# Fitting a nanobody to a YlmC/YmxH sporulation protein

How does a binder cover greasy side chains when they sit among charges of both signs? That is the problem posed by this site on a YlmC/YmxH family sporulation protein from Caldibacillus debilis. The target's I12, M14, L64, V70 and F72 offer nonpolar surface, mixed with acidic E10, E68 and D69 and basic R19, K65 and R74. Nothing here is measured: all structures and effects on binding are computed.

Target: MYFFQLQAKEIINMTDGRRLGVVVDLDIEPESGKIKSLIVRKRFSLRNRKDGKEEYVIPWSGILKIGEDVLFVRLNDGGKRKI

Starting nanobody: QVQLVESGGGLVQAGGSLRLSCAASGSVSSIYSSGWYRQAPGKQRELVAAIFKDGDIDYADSVKGRFTISRDNAKNTVYLQMNSLKPGDTAVYYCNLFGKNGKEMTTYWGQGTQVTVSS

Computed backbone of the complex, before any changes:
Amino acid sequence: MYFFQLQAKEIINMTDGRRLGVVVDLDIEPESGKIKSLIVRKRFSLRNRKDGKEEYVIPWSGILKIGEDVLFVRLNDGGKRKI
Amino acid sequence: QVQLVESGGGLVQAGGSLRLSCAASGSVSSIYSSGWYRQAPGKQRELVAAIFKDGDIDYADSVKGRFTISRDNAKNTVYLQMNSLKPGDTAVYYCNLFGKNGKEMTTYWGQGTQVTVSS
């Protein structure tokens, strides 16, 4: 799977049924080359500019199911927020 | 446009059973998941069970072995068989469907059905 294909997926948190947004970055362990986490952010919008900075760090182990258009994750409280 | 209607809630004694149904009216072009969430007073909404497009199922740990999710694609209906009910299962249960209608990806929620488990 190419990173572009991963970025094209909508991220759904199955814990609360919310749409989290899309992958904007990866946290990679440089020694192993393994992906530690996905960095997920809602798409930018002028209407929610103040709220549009919500960012989620999703451990790779938190991925529940990889679909063609959708990535289902389990993210507990506390994954939210990086300014 | 899709509307979800839950049924089957009610009052039951601990150890009893209920079967919830969620009927989807309208059309969606793709269904990625459907399932059940619950919310007790003063608590956050939590996943109970989900069934994915490929038939894989995910249960909350607190209901494994007691609850069974199933679906009937011909009727666009999702079921939750709840056995061995406990007072801690008391909540409003919401049907949820995540799907695509044309190009738009949308979550759909029912209005909820009350389940009350008395000791």
């Amino acid at each position: 799977m190419y990173f572009f294909q991963l970025q094209a997926k909508e991220i759904i948190n199955m814990t609360d049924g919310r749409r989290l947004g899309v992958v904007v970055d990866l946290d990679i362990e440089p020694e192993s080359g393994k992906i530690k986490s996905l960095i997920v952010r809602k798409r930018f919008s002028l209407r929610n500019r103040k709220d549009g900075k919500e960012e989620y760090v999703i451990p790779w182990s938190g991925i529940l199911k990889i679909g063609e258009d959708v990535l289902f994750v389990r993210l507990n409280d506390g994954g939210k927020r990086k300014i | 446009q899709v509307q979800l209607v839950e049924s089957g809630g009610g009052l039951v004694q601990a150890g009893g059973s209920l079967r919830l149904s969620c009927a989807a009216s309208g059309s969606v072009s793709s269904i990625y998941s459907s399932g059940w969430y619950r919310q007790a007073p003063g608590k956050q909404r939590e996943l109970v069970a989900a069934i994915f497009k490929d038939g894989d199922i995910d249960y909350a740990d607190s209901v494994k072995g007691r609850f069974t999710i199933s679906r009937d694609n011909a009727k666009n209906t999702v079921y939750l068989q709840m056995n061995s009910l406990k007072p801690g299962d008391t909540a409003v249960y919401y049907c949820n469907l995540f799907g695509k209608n044309g190009k738009e990806m949308t979550t759909y929620w029912g209005q909820g059905t009350q389940v009350t488990v008395s000791s």

Numbering runs sequentially along each chain, not by an antibody scheme. Mutations are always in the binder, and the starting design is the first running best.

## F52Q, Y59W and K100S

Does binding get worse or better with F52Q, Y59W and K100S?

Much worse, most likely, and the variant cannot be placed reliably. In CDR2, F52 originally covers target M14, L64, K65 and F72, while Y59 and K100 contribute little contact. Trading that ring for a polar amide is the likeliest cause.

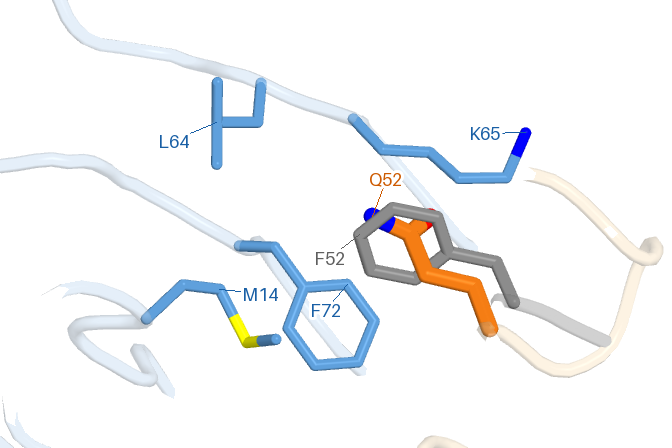
F52Q beside target M14, L64, K65 and F72, with old side chains gray, new ones orange and target residues blue. The close-ups each come from a single predicted structure, whose polar contacts are dashed; the discussion ignores those that don't recur across predictions.

## S33P, F52Y and F98D

Is a variant with S33P, F52Y and F98D worth ordering?

No; predicted binding collapses, leaving no trustworthy pose. F98, in CDR3, starts against target I12, R19, V70 and F72, a largely greasy setting for aspartate. Proline may also distort CDR1, and the added hydroxyl at 52 cannot be judged separately.

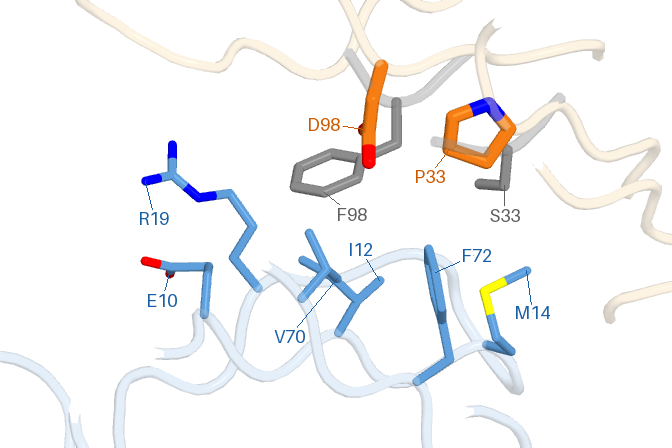
F98D and S33P overlaid on the earlier pose, with target I12, V70 and F72.

## S30R, D58L and M105F

If we introduce S30R, D58L and M105F, should the binder improve?

Yes, improvement is expected, and this becomes the running best. R30 gives an idle CDR1 position a salt bridge to target D69. F105 keeps methionine's contacts with target E10, D69 and V70 and its backbone hydrogen bond to R19, perhaps fitting more snugly. L58 gives up a salt bridge to target R74. No mutation can claim the gain alone.

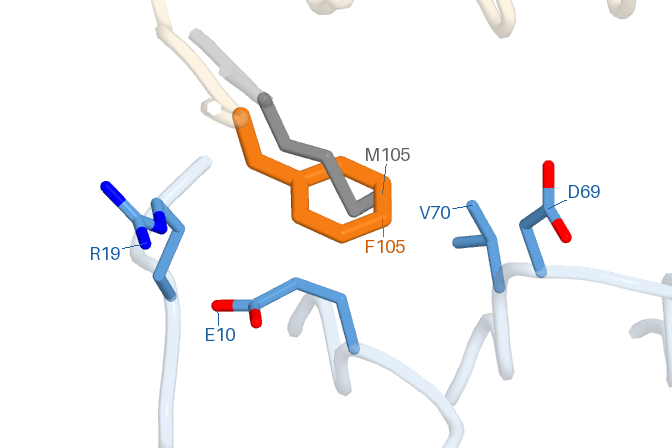
M105F with target E10, R19, D69 and V70.

## A50F, L58M and F105Y

Which way does binding go with A50F, L58M and F105Y?

Down, most likely. F50 and M58 settle against target M14 and L64 respectively, but Y105 leaves target V70 and D69 while touching R19's side of the site. Its hydroxyl may suit the spot poorly.

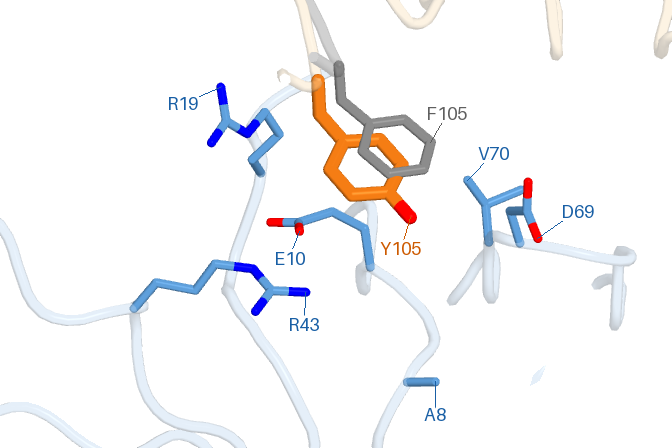
F105Y with target E10, R19, D69 and V70.

## D54Y, D56E and L58D

I'm considering ordering D54Y, D56E and L58D. Does that beat the running best?

No; predicted binding drops. D58 restores the salt bridge to target R74, and E56 keeps one to K65. However, Y54 loses aspartate's pairing with that lysine and finds no replacement, which may outweigh the recovery.

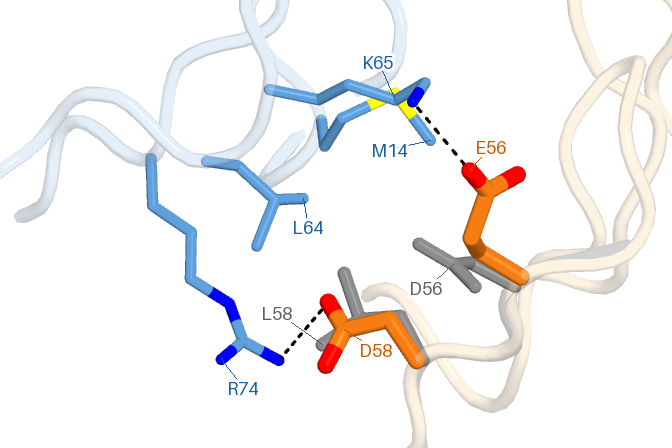
L58D and D56E with target L64, K65 and R74.

## Y32M, D54W and D56S

Should we expect a gain from Y32M, D54W and D56S?

No, expect a decline. M32 still touches target V70 but loses tyrosine's hydrogen bond to D69. W54 leans on target K65 and F72, while S56 disengages. Both CDR2 salt bridges to the lysine vanish, and extra bulk apparently cannot compensate.

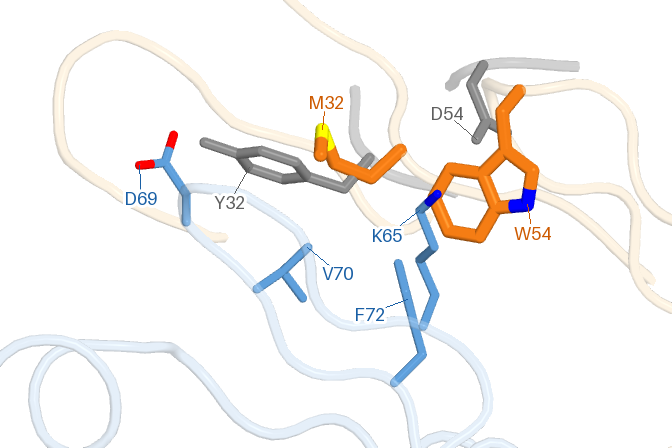
Y32M and D54W with target K65, D69, V70 and F72.

## A50L, F52I and D56Y

Is binding better or worse with A50L, F52I and D56Y?

Probably worse. L50 reaches target M14, and I52 retains phenylalanine's contacts with M14, K65 and F72. But Y56 abandons the salt bridge to target K65, and binder F98 slips off target F72, so staying nonpolar at 52 does not suffice here.

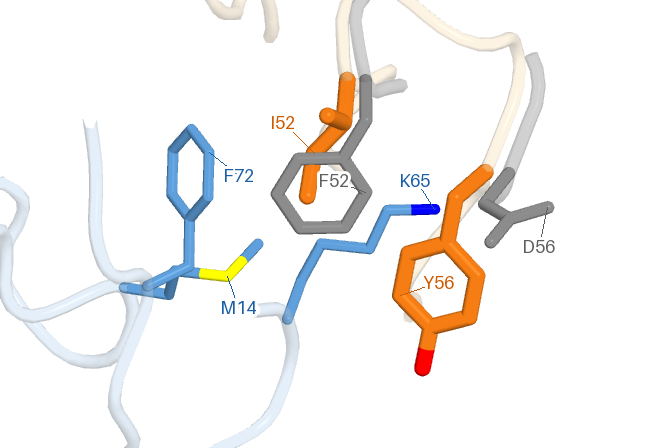
F52I and D56Y with target M14, K65 and F72.

## S33G, S34M and F105Y

Would you order S33G, S34M and F105Y over the running best?

No; computed binding falls. Glycine removes position 33's contact with target F72, and M34 finds no partner. Y105 keeps its backbone bond but loses target D69 and V70, thinning the nonpolar coverage.

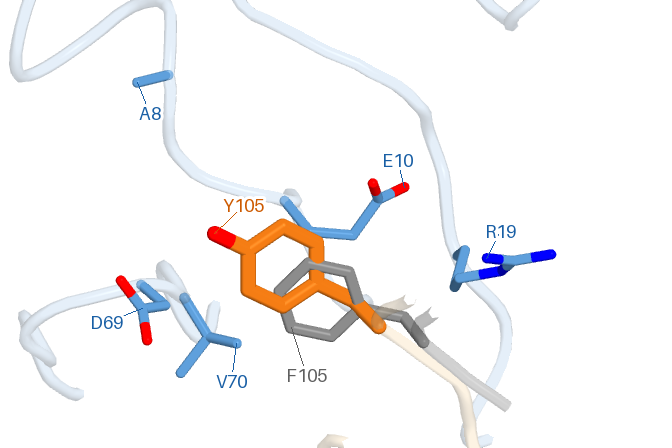
F105Y with target E10, R19, D69 and V70.

## Y32K, L58A and F98M

Would introducing Y32K, L58A and F98M help?

No, a decline is expected. K32 forms a salt bridge with target D69 but gives up V70, and A58 makes no lasting contact. M98 holds target I12 and shifts toward M14 and G17, leaving V70 and F72. The aromatic rings seem to cover this patch better than flexible chains.

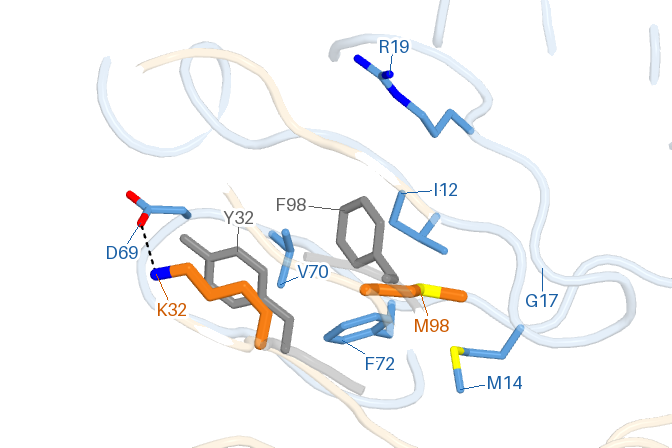
F98M and Y32K with target I12, M14, D69, V70 and F72.

## Y32L, S33T and F52S

What happens to binding with Y32L, S33T and F52S?

It most likely weakens, and the pose shifts. L32 now meets target E10, T33 meets I12, and S52 meets V70, all leaving their former partners. Binder D54 ends up near the like-charged target D69. Removing both rings may unseat the binder.

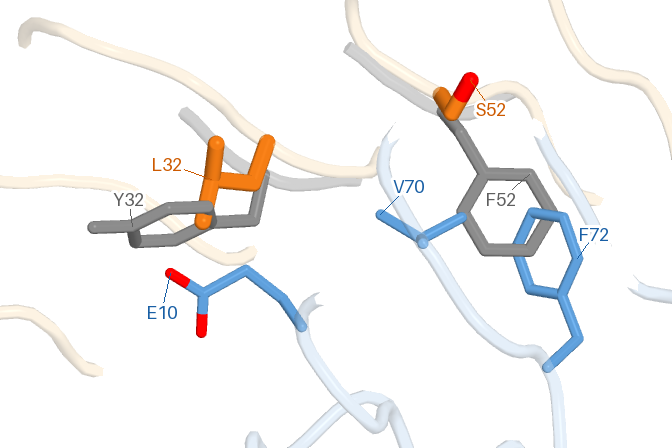
F52S and Y32L, with the old binder overlaid on the new pose, beside target E10, V70 and F72.

## S33G, F52H and T107E

Is S33G with F52H and T107E a better order than the running best?

No; predicted binding plunges. G33 loses target F72, and the smaller, more polar H52 loses M14, as does the binder's framework Y37. E107 gains a hydrogen bond to the target's R19 backbone, seemingly poor compensation for uncovering the methionine.

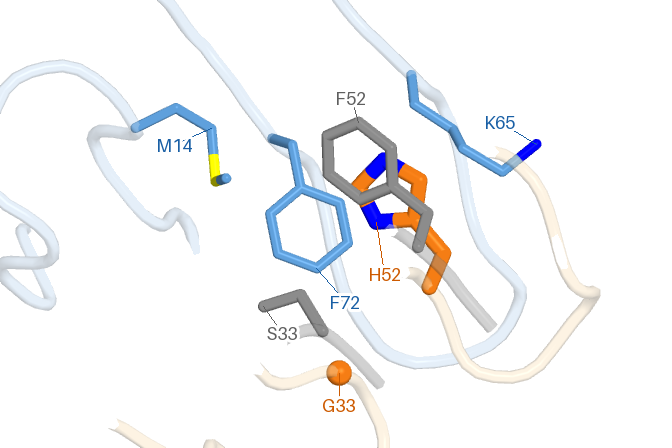
F52H and S33G with target M14, K65 and F72.

## Y32E, L58A and F105Y

If we introduce Y32E, L58A and F105Y, should binding improve?

No, expect it to decline. E32 replaces a hydrogen bond to target D69 with probable charge repulsion. A58 touches target L64. Y105 stays on target V70 this time, but loses its backbone bond to R19.

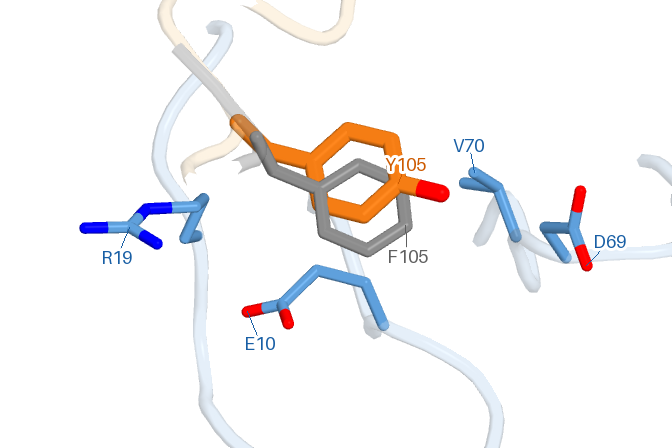
F105Y with target E10, R19, D69 and V70.

## V28I, S33A and T106G

Does binding get worse or better with V28I, S33A and T106G?

Better, most likely, and these mutations are carried into the new running best. A33 keeps serine's contact with target F72, where a methyl group plausibly suits the ring. I28 stays off the target, and G106 only grazes its R19. Binder Y32 gains target F72, and binder R30 switches from target D69 to E68. These contacts do not clearly explain the gain.

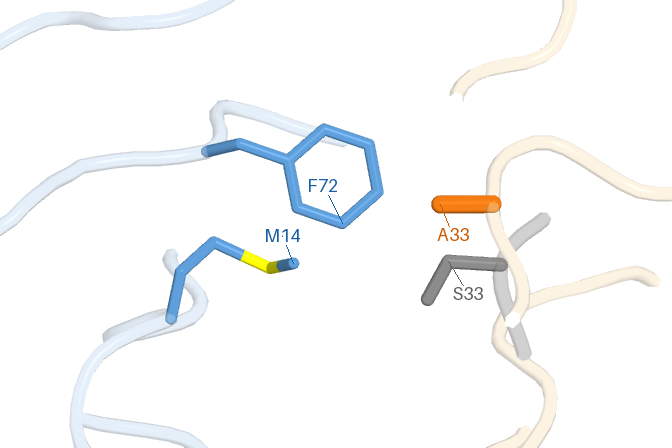
S33A with target M14 and F72.

## Y32D, D56Y and F98Y

Should I order Y32D, D56Y and F98Y instead of the running best?

No; modelled binding drops. D32 loses target F72 and sets a negative charge beside D69. Y56 touches target K65 but cannot form a salt bridge. Y98 keeps most of phenylalanine's contacts, so the charge changes look more responsible.

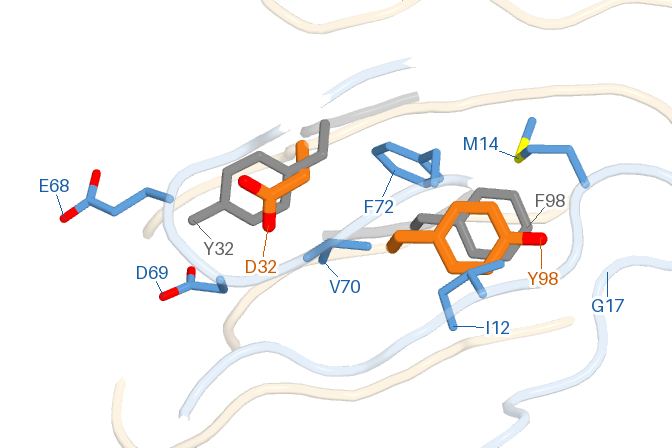
F98Y and Y32D with target I12, M14, D69, V70 and F72.

## Y32R, F52L and L58A

Can we expect improvement from Y32R, F52L and L58A?

No, expect a steep decline. R32 pairs with target D69 but leaves F72. L52 loses target M14 and L64, and A58 loses R74. Binder F98 also leaves target M14, suggesting that a salt bridge cannot repay so much lost packing.

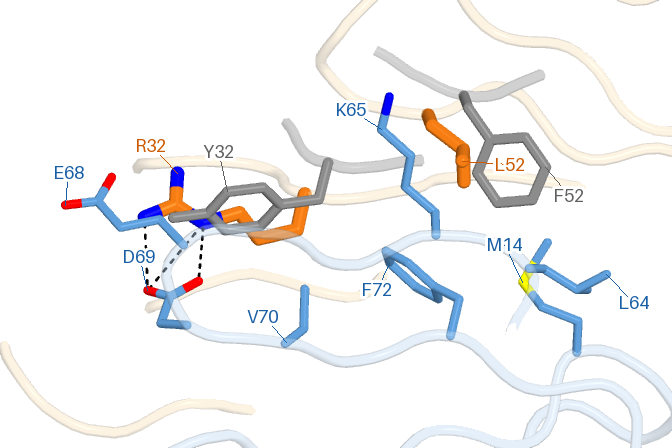
Y32R and F52L with target M14, L64, D69 and F72.

## K100L, F105Y and T107S

How does binding respond to K100L, F105Y and T107S?

It most likely worsens. In the running best, K100 forms a salt bridge with target D69, which leucine cannot. Y105 loses target I12 and V70. S107 adds a hydrogen bond to the target's G17 backbone, apparently too little to compensate.

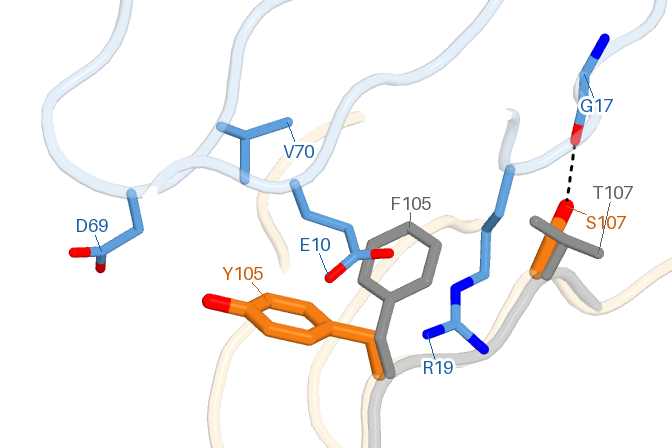
F105Y and T107S, with the old binder overlaid on the new pose, beside target G17, R19 and V70.

## R30D, F52D and K100N

Would a variant with R30D, F52D and K100N be the one to order?

No; predicted binding falls. D30 and N100 forfeit salt bridges to target E68 and D69. D52 gains one with target K65 but uncovers M14 and L64. Both charge matching and nonpolar coverage probably suffer.

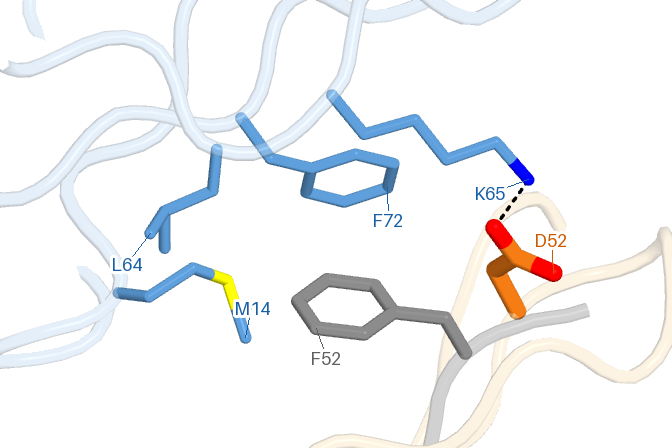
F52D with target M14, L64, K65 and F72.

## A33G, S34M and F105H

Should A33G, S34M and F105H improve the binder?

No, a decline is expected. G33 drops target F72, and M34 again finds nothing. H105 keeps the backbone bond to target R19 but trades I12 and V70 for D69, consistent with a polar ring covering greasy surface less well.

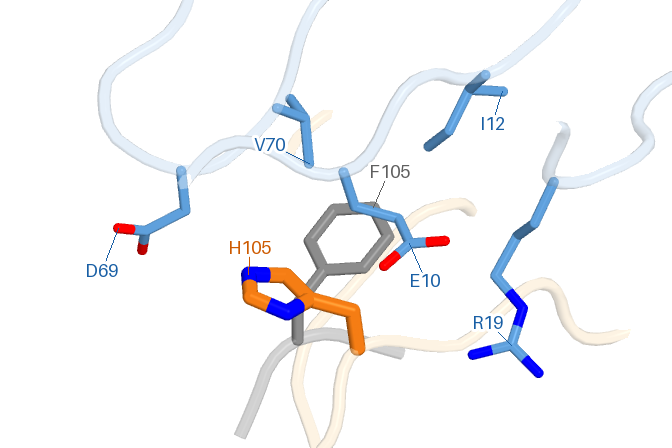
F105H with target I12, R19, D69 and V70.

## F52H, D56N and G106D

Is binding worse or better with F52H, D56N and G106D?

Far worse, most likely. H52 loses target M14 and L64, and neutral N56 gives up the salt bridge to K65. D106, like glycine, merely brushes target R19. The damage probably centers on CDR2.

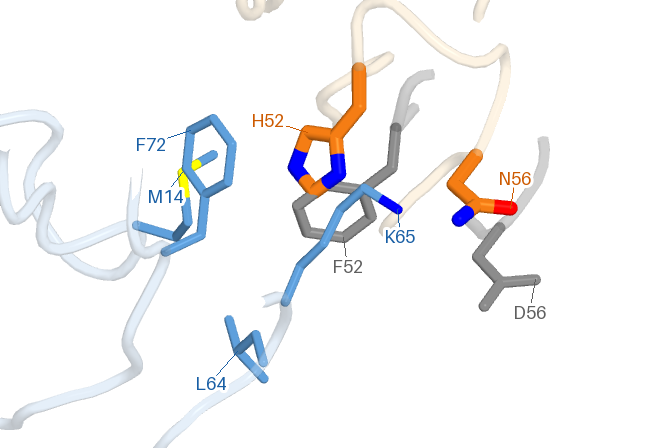
F52H and D56N with target M14, L64, K65 and F72.

## What does this target want from a binder?

The overall best design carries V28I, S30R, S33A, D58L, M105F and T106G. It is predicted to bind far better than the start, with moderate confidence in its modelled interface.

Final nanobody: QVQLVESGGGLVQAGGSLRLSCAASGSISRIYASGWYRQAPGKQRELVAAIFKDGDILYADSVKGRFTISRDNAKNTVYLQMNSLKPGDTAVYYCNLFGKNGKEFGTYWGQGTQVTVSS

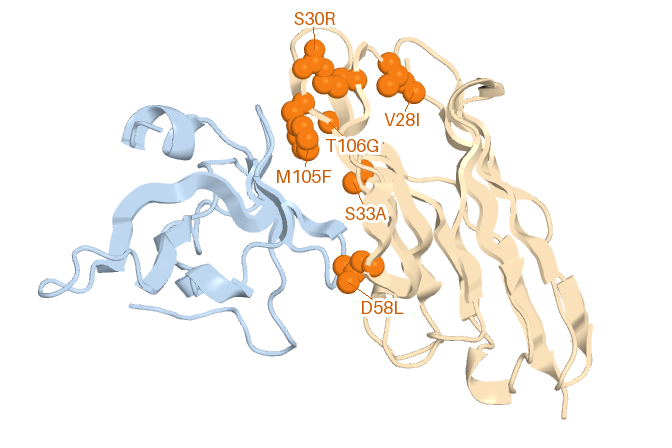
The final complex, target pale blue and binder pale orange, with side chains that differ from the start as orange spheres.

Because mutations always come in groups, each preference is an inference. The predictions favor aromatic coverage of the target's nonpolar patch: binder F52 over target M14, L64 and F72, binder F98 over target I12, M14 and F72, and binder F105 over target I12 and V70. Binder Y32 both covers target V70 and F72 and hydrogen-bonds to D69. Position 33 appears to suit a small side chain such as alanine.

Around this core, they favor matched charges: binder D54 and D56 at target K65, and binder R30 and K100 at target E68 and D69. The binder's framework Y37, R45 and L47, never mutated, hydrogen-bond to the target backbone from M14 to D16.

The predictions argue most strongly against replacing binder F52, which changes in every steeply declining variant. They also disfavor replacing Y32 or F98, especially with acids, putting glycine at 33 or polar rings at 105, and removing the aspartates that face target K65.